An arginine juts from a helix otherwise lined largely with alanine and leucine at this site on a bacterial cyclopentanol dehydrogenase. Alongside the helix runs a mostly hydrophobic β-strand.

Target sequence: MLGGAIVNISSIAGLVGHKLSNETYAASKGAVTLLTKSVAVRYAQDQVRCNSIHPCTVDTPMMRELFQDPERQRERLGEVPLGRVATARDVANAALFLASDEASFITGVGLPVDGADGVLK

Starting minibinder, 65 residues: MLLSISAEDGVVTVVYRDRRGRLVIIRYYGVPPDFKAELVEDDDDIVVYRDPKYGEEVAVRKDLL

Predicted starting complex, target first:
């Protein structure tokens, strides 16, 4: 029996309107949402699941530089109810779950990894 | 088992083989088109690659179970 898993990393901007993202970025990330669903349906007969992950702001060197301005830090953290930005590990751990057999009936969905950023608009 | 990490056309693709021999593919979309992955962290369960120009990070678990 064949099988496998695909996890596409996009952004919360691909699921919701987000004031801090330009429209071209949102369009490109939104395409990943529908691509994920198309692949999930097309390859289900091969037991291949396909899901996407949609992080909020992720802690990177560029973001840490931006956060040296307290107003920009406050603005970005104010968008995330859990009170911090995501980390690369948060994204990797979500990808692990979606690729695992614990997610064996989960396919074609977009998973926010955003500390509830996307529900507080 | 991690098989490859590659970057092309704004997408970073990570390929694993899981413990049952199945392929797992993780794709990071919207990465800068000239992304160059440098290893910056290698601990017990995670490897982190970073683009030295843009600071984008791709974190990969060593054992995808």
């Amino acid at each position: 029996m064949l099988g496998g898993a695909i996890v596409n990393i996009s952004s919360i901007a691909g699921l919701v309107g987000h004031k801090l993202s330009n429209e071209t970025y949102a369009a490109s990330k939104g395409a990943v949402t529908l691509l994920t669903k198309s692949v999930a349906v097309r390859y289900a007969q091969d037991q291949v699941r396909c899901n996407s992950i949609h992080p909020c702001t992720v802690d990177t060197p560029m973001m840490r530089e931006l956060f040296q301005d307290p107003e920009r830090q406050r603005e970005r953290l104010g968008e995330v109810p859990l009170g911090r930005v995501a980390t690369a590990r948060d994204v990797a751990n979500a990808a692990l779950f979606l690729a695992s057999d614990e997610a064996s009936f989960i396919t074609g969905v977009g998973l926010p990894v955003d500390g509830a950023d996307g529900v507080l608009k | 088992m991690l098989l490859s990490i590659s970057a092309e056309d704004g997408v970073v693709t990570v390929v694993y083989r899981d413990r049952r021999g199945r392929l797992v593919i993780i794709r990071y979309y919207g990465v800068p088109p000239d992304f160059k992955a440098e290893l910056v962290e290698d601990d017990d369960d995670i490897v982190v690659y970073r683009d030295p120009k843009y600071g984008e990070e791709v974190a990969v678990r060593k054992d995808l179970l």

The arginine is the target's Arg89. In the starting model, binder residues 23–29 paired with the target strand from Ala5 to Ile9, binder Ala59 and Arg61 lay against the helix, and binder Arg20 and Arg22 formed salt bridges with target Asp101.

All structures were computed, and so was every verdict on whether a change strengthened, weakened or maintained binding; nothing was measured. Each variant was built on, and compared with, the reference, meaning the best design up to that point. Changes and the residues they replace always belong to the binder.

## Variant 1

R27N/Y28F/Y29F/V58I centred on the pairing strand. Arg27 had made backbone hydrogen bonds to target Val7 and Ile9, Tyr28 had rested on Ile9, and Tyr29 against target Asn8, Val32 and Leu35. Val58 had no stable partner.

The modelled interaction got stronger, and this became the reference. Asn27 kept the backbone bonds and added packing and a hydrogen bond with target Asn8, while both phenylalanines preserved the tyrosines' contacts. Matching amide to amide and removing hydroxyls near hydrophobic surface may both have helped.

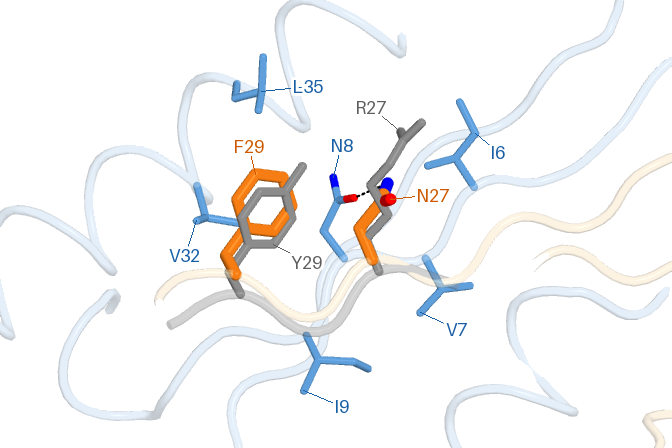
Y29F and R27N beside target Asn8, Val32 and Leu35, with old side chains gray, new ones orange and target residues blue. Dashes in these pictures mark polar contacts in a single prediction; the text counts only contacts that most of the models share.

## Variant 2

V24W/N27Q enlarged Val24, which sat on target Ala99, and lengthened Asn27, the partner of target Asn8.

Predicted binding fell sharply, and the reference stood. Trp24 reached target Ser100 as well. Gln27 still hydrogen-bonded to Asn8 but no longer nestled against it, and binder Ile26 lost target Val7. The extra bulk may have loosened the fit between the strands.

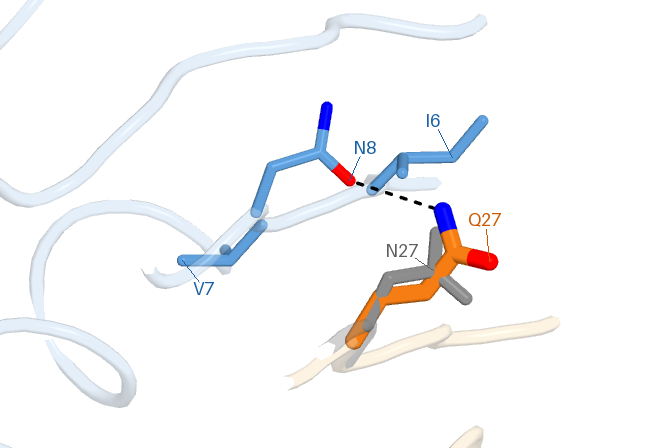
N27Q near target Ile6, Val7 and Asn8.

## Variant 3

E56I/K62F replaced two charged residues, neither in lasting contact with the target, with hydrophobic ones.

The result was a stronger modelled interaction and a new reference. Phe62 grazed target Leu96, which binder Leu64 released, and Ile56 had no consistent partner. The salt bridge to target Arg89 passed from binder Asp45 to Glu41. These modest shifts do not clearly explain the gain.

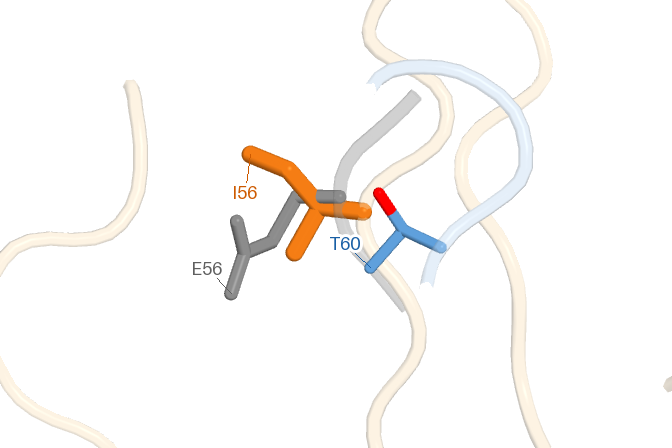
E56I near target Thr60, with the old binder laid onto the new pose.

## Variant 4

I56Q/A59P altered Ile56, which had no firm contact, and Ala59, which lay against target Ala88.

The modelled interaction weakened, so neither change was kept. Pro59 still met Ala88, and binder Asp43 and Asp45 took over target Arg89 from Glu41. Proline lacks a backbone NH and may have disturbed its own strand, though the polar Gln56 could also have contributed.

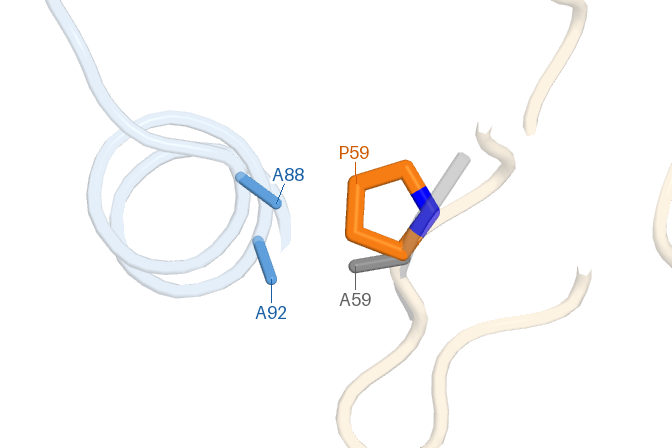
A59P beside target Ala88 and Ala92.

## Variant 5

In Y16K/R61M, the outgoing Tyr16 had brushed target Leu96 and Ala99. Arg61 had lain across target Ala92 and Leu96 and hydrogen-bonded to Asn93, close to the like-charged Arg89.

A much weaker modelled interaction ruled this pair out. Met61 kept the packing and added target Ala95, but lost the hydrogen bond, and Lys16 held no contact. Arginine may suit position 61 because its long stem covers hydrophobic surface while its tip reaches a polar partner.

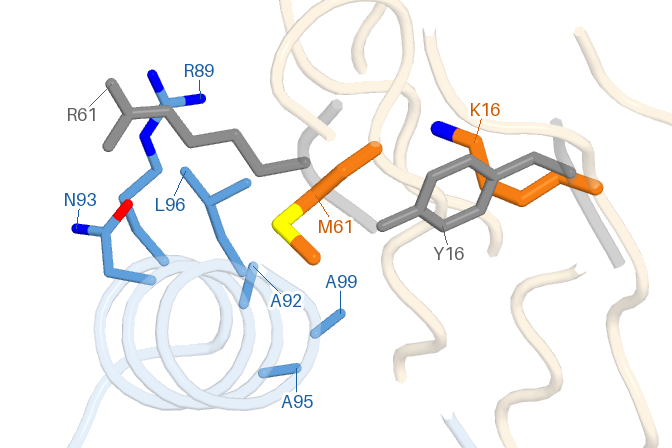
R61M and Y16K, with target Arg89, Ala92, Asn93, Leu96 and Ala99.

## Variant 6

G21I/R22Y/I46D/G55D removed Arg22, which leaned on target Leu2 and Gly3 and paired with Asp101, and Ile46, which lay against target Arg89. Gly21 had skimmed target Leu2, and Gly55 target Thr60 and Pro61.

The modelled interaction was far weaker, and the variant was dropped. No reliable pose emerged. Tyrosine cannot replace a salt bridge, and glycines often allow backbone angles that other residues resist, so several causes are plausible.

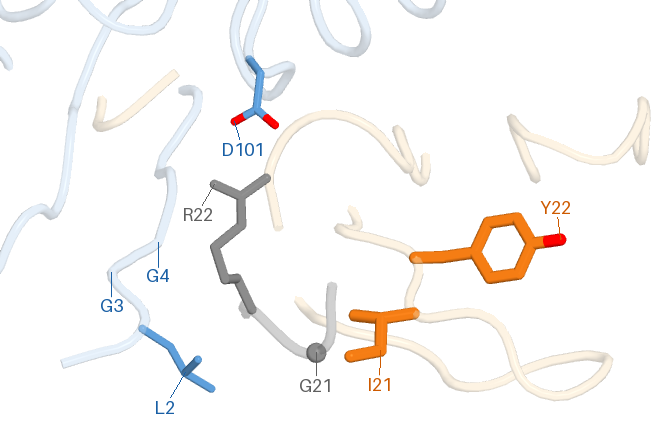
R22Y and G21I near target Leu2, Gly3 and Asp101, with the variant laid onto the earlier design's pose.

## Variant 7

V24R/N27V/A59V changed the residues facing target Ala99, Asn8 and Ala88, respectively.

Computed binding dropped steeply, leaving the reference in place. The binder could not be positioned with confidence. Val27 has no amide to offer target Asn8, and the larger residues at 24 and 59 may have crowded the alanines opposite them.

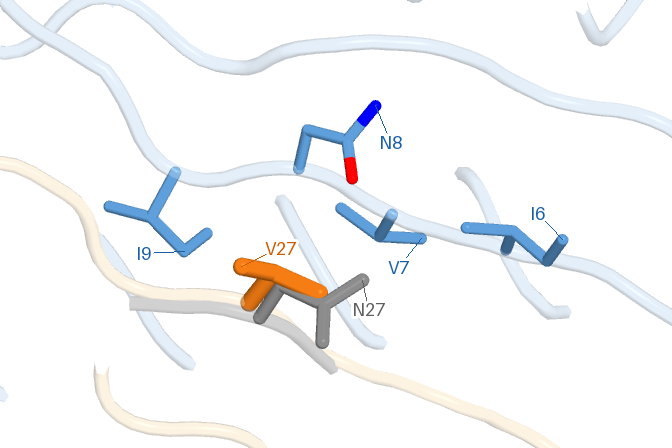
N27V along the target strand from Ile6 to Ile9.

## Variant 8

N27R/F28W/F62K restored two starting residues and enlarged a ring. Asn27 had engaged target Asn8, Phe28 had covered target Ile9, and Phe62 had lightly touched target Leu96.

This weakened the modelled interaction and was not retained. Arg27 hydrogen-bonded to Asn8 without packing against it, Trp28 stayed on Ile9, and Lys62 left Leu96. As with Gln27, the longer side chain seemed to fit Asn8 less closely than asparagine did.

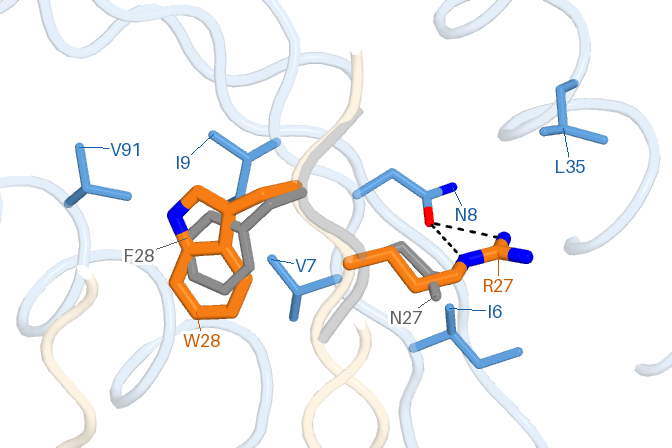
N27R and F28W with target Asn8, Ile9, Leu35 and Val91.

## Variant 9

L23W/A59E replaced Leu23, whose backbone bonded to target Ala5, and Ala59, the neighbour of target Ala88.

The modelled interaction became much weaker, and both changes were discarded. Trp23 kept the backbone bond, but the pose moved. Glu59 left Ala88, binder Glu41 and Ile46 lost target Arg89, and binder Arg61 lost target Ala92. A carboxylate probably sat poorly against the nonpolar helix face.

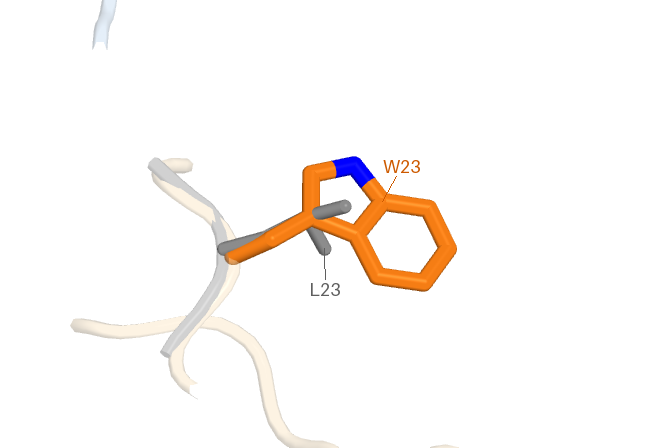
L23W, with no target residue close enough to be drawn.

## Variant 10

I26L/F28I/A59I exchanged hydrophobic shapes. Ile26 had spanned target Val7 and Ile9, Phe28 had met Ile9, and Ala59 had met target Ala88.

The reference survived, since predicted binding was far weaker. Leu26 held only Val7, although Ile28 added target Ile12. Ile59 lost Ala88, and the same helix contacts vanished as with Glu59. That repetition suggests that size at position 59 mattered, whatever the polarity.

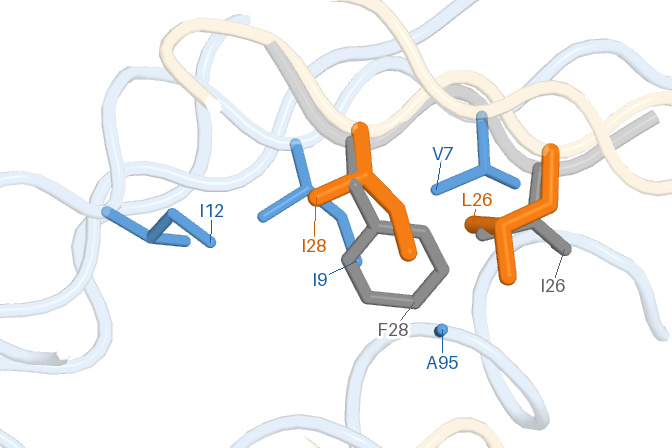
I26L and F28I near target Val7, Ile9, Ile12 and Ala95.

## Variant 11

F28P/D43S changed Phe28, lying on target Ile9, and Asp43, which had no regular partner.

Binding in the model weakened greatly, and the variant was set aside. Its pose was too uncertain to interpret. Proline is the likelier culprit, because it would distort the pairing strand between two residues that bond to the target's backbone.

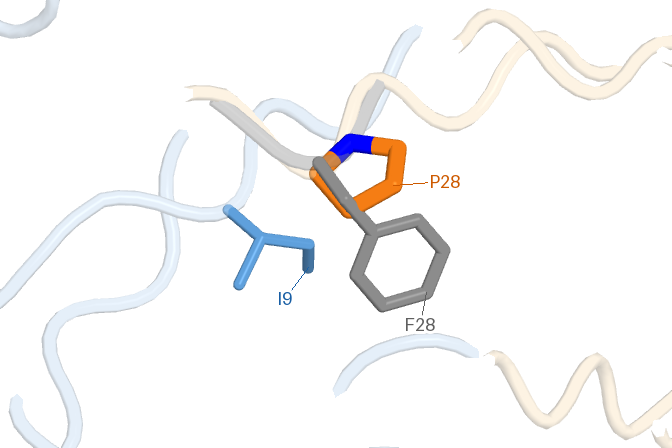
F28P beside target Ile9.

## Variant 12

D42E/D43T/D44P rewrote a run of aspartates where a binder strand enters a loop. None had been in steady contact with the target.

The modelled interaction strengthened, making this the reference. The new residues also stayed off the target, but binder Arg61 no longer sat close to target Arg89. Less repulsion or a more ordered loop might account for the gain, though any effect appeared indirect.

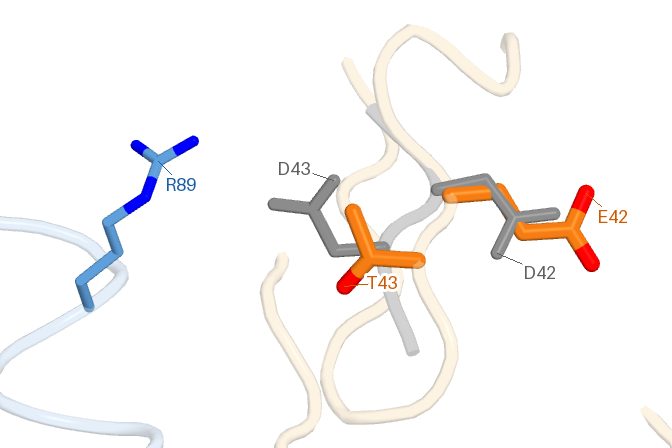
D43T and D42E near target Arg89.

## Variant 13

F29Y/F62K reversed two earlier changes. Phe29 had packed against target Asn8, Val32 and Leu35, with backbone bonds to Ile9 and now Ser11. Phe62 had only grazed target Leu96.

The reversal left the modelled interaction far weaker and was rejected. The pose shifted: Tyr29 kept its packing but traded the Ser11 bond for one to target Lys29, binder Ile25 lost target Ile6, and Lys62 had no partner. The hydroxyl may have hindered seating, though its effect cannot be separated from that of Lys62.

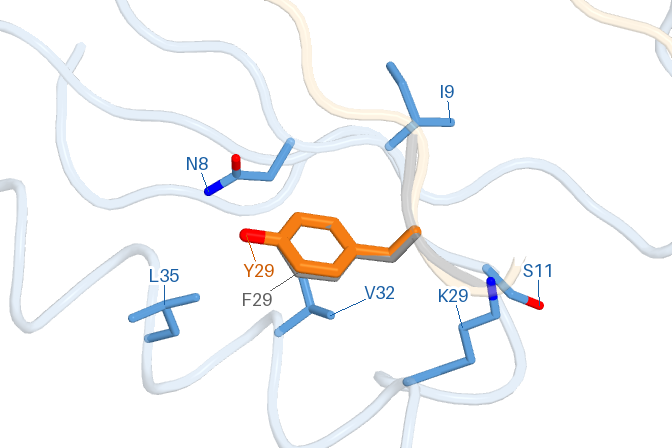
F29Y among target Asn8, Ser11, Lys29, Val32 and Leu35.

## Variant 14

R22Q/E57P/R61Q/F62M removed the arginines bonded to target Asp101 and Asn93. Glu57 and Phe62 had made glancing contact with target Ala88 and Leu96, respectively.

Predicted binding suffered badly, so the reference was unchanged. Gln22 formed no salt bridge, Gln61 kept its packing but missed Asn93, and Met62 left Leu96. Pro57 settled against target Thr60 and Ala88. The lost polar bonds probably outweighed that extra packing.

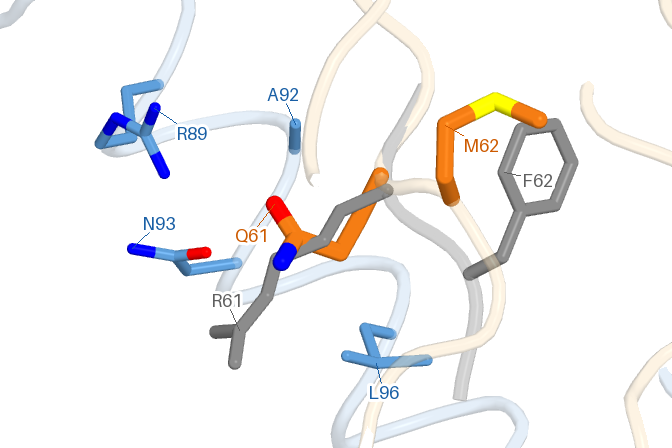
R61Q and F62M near target Arg89, Ala92, Asn93 and Leu96.

## Variant 15

F28N/E41R/I46D altered Phe28, on target Ile9, and both partners of target Arg89: the salt-bridging Glu41 and the hydrophobic Ile46.

The modelled interaction was much weaker, and nothing was carried forward. Asp46 supplied a replacement salt bridge, but binder Arg41 and Arg61 both put positive charge near Arg89. Asn28 still touched Ile9, though a small polar group presumably covered it less well than a ring.

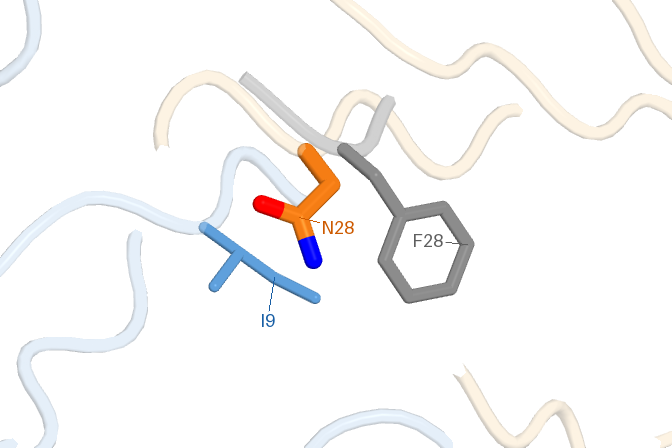
F28N beside target Ile9.

## Variant 16

L64N/L65Q made the two C-terminal leucines polar. Neither had a persistent target contact in the reference.

The modelled interaction was essentially unchanged, and the reference was retained. Neither amide engaged the target, consistent with a tail that contributed little to this interface.

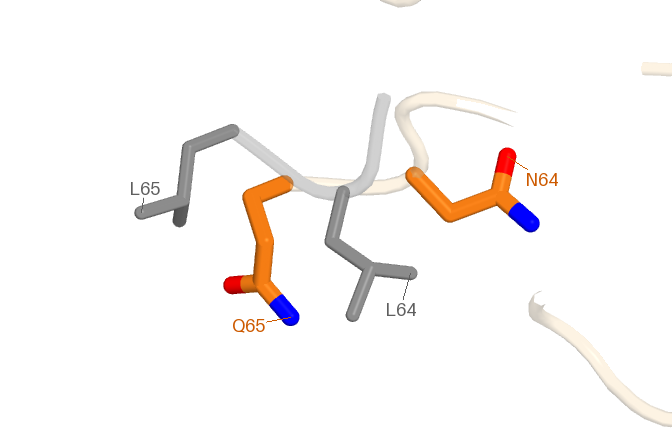
L64N and L65Q, with no target residue near enough to be shown.

## Variant 17

I25E/F28L/F29I revised the pairing strand. Ile25 had rested on target Ile6, Phe28 on Ile9, and Phe29 against Asn8, Val32 and Leu35.

Computed binding weakened substantially, and the changes were abandoned. Glu25 kept its backbone bonds but lost Ile6, and Leu28 still met Ile9. Ile29 lost Leu35 and the bond to target Ser11, while contacts with target Ala88 and Arg89 also disappeared. Backbone pairing evidently needed the support of well-fitting side chains.

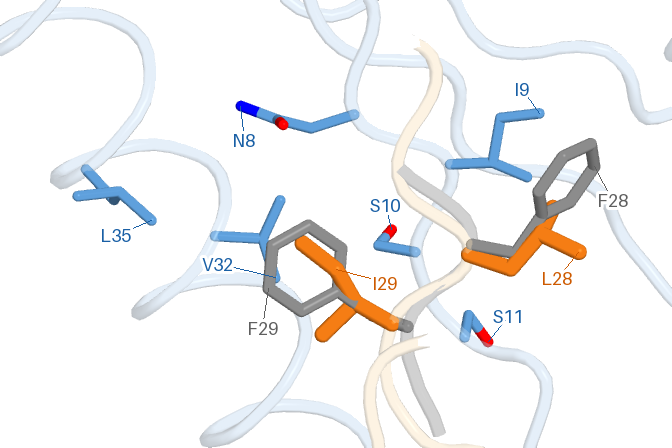
F29I and F28L near target Asn8, Ile9, Ser11, Val32 and Leu35.

## Variant 18

L23F/F29S/E41I/R61E changed Leu23, paired with target Ala5; Phe29, against target Val32 and Leu35; Glu41, bridged to target Arg89; and Arg61, bonded to target Asn93.

The modelled interaction got far weaker, and the reference held. No dependable pose was found. Stripping a ring, a salt bridge and a hydrogen-bond donor together probably removed too much support.

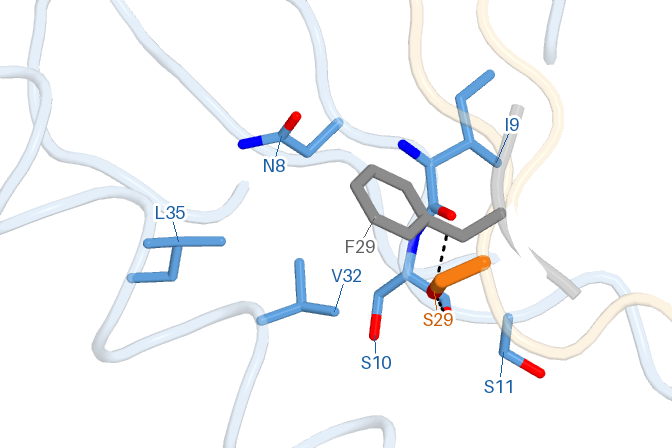
F29S near target Asn8, Ile9, Val32 and Leu35.

## What the predictions favor

Variant 12 was the best design overall, with a confidently modelled interface and much stronger predicted binding than the start. It carried R27N/Y28F/Y29F/D42E/D43T/D44P/E56I/V58I/K62F.

Final sequence: MLLSISAEDGVVTVVYRDRRGRLVIINFFGVPPDFKAELVEETPDIVVYRDPKYGIEIAVRFDLL

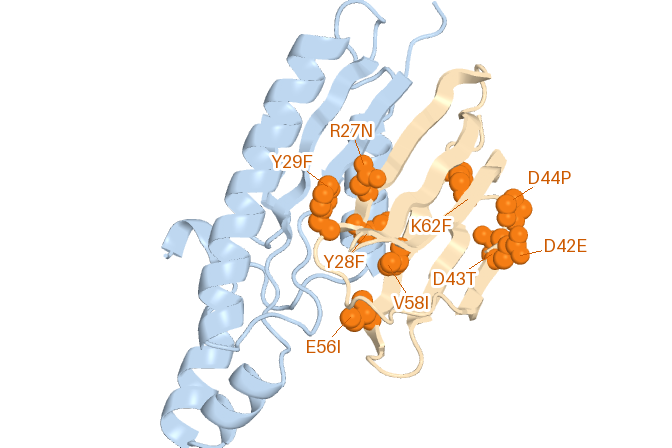
The final complex, with the target pale blue, the binder pale orange and side chains that differ from the start as orange spheres.

Because every variant combined changes, individual preferences remain inferences. The predictions favored a continuous binder strand at 23–29, paired with the target from Ala5 to Ser11. Along it, they favored valine at 24 against target Ala99, isoleucines at 25 and 26 against Ile6, Val7 and Ile9, and asparagine at 27 for Asn8. Phenylalanine suited both 28, over target Ile9, and 29, against Val32 and Leu35.

At the helix, they favored binder Ala59 opposite target Ala88, Arg61 across Ala92 and Leu96 to Asn93, and Glu41 and Ile46 around Arg89. Binder Arg20 and Arg22 supplied positive charge for target Asp101. Hydrophobic residues at 56 and 62 accompanied a gain, and Ile56 finally rested on target Ala13.

The predictions argued against proline or an acid within the pairing strand, larger residues at 24 or 59, replacing the rings at 28 and 29, removing Arg22 or Arg61, and adding positive charge beside target Arg89.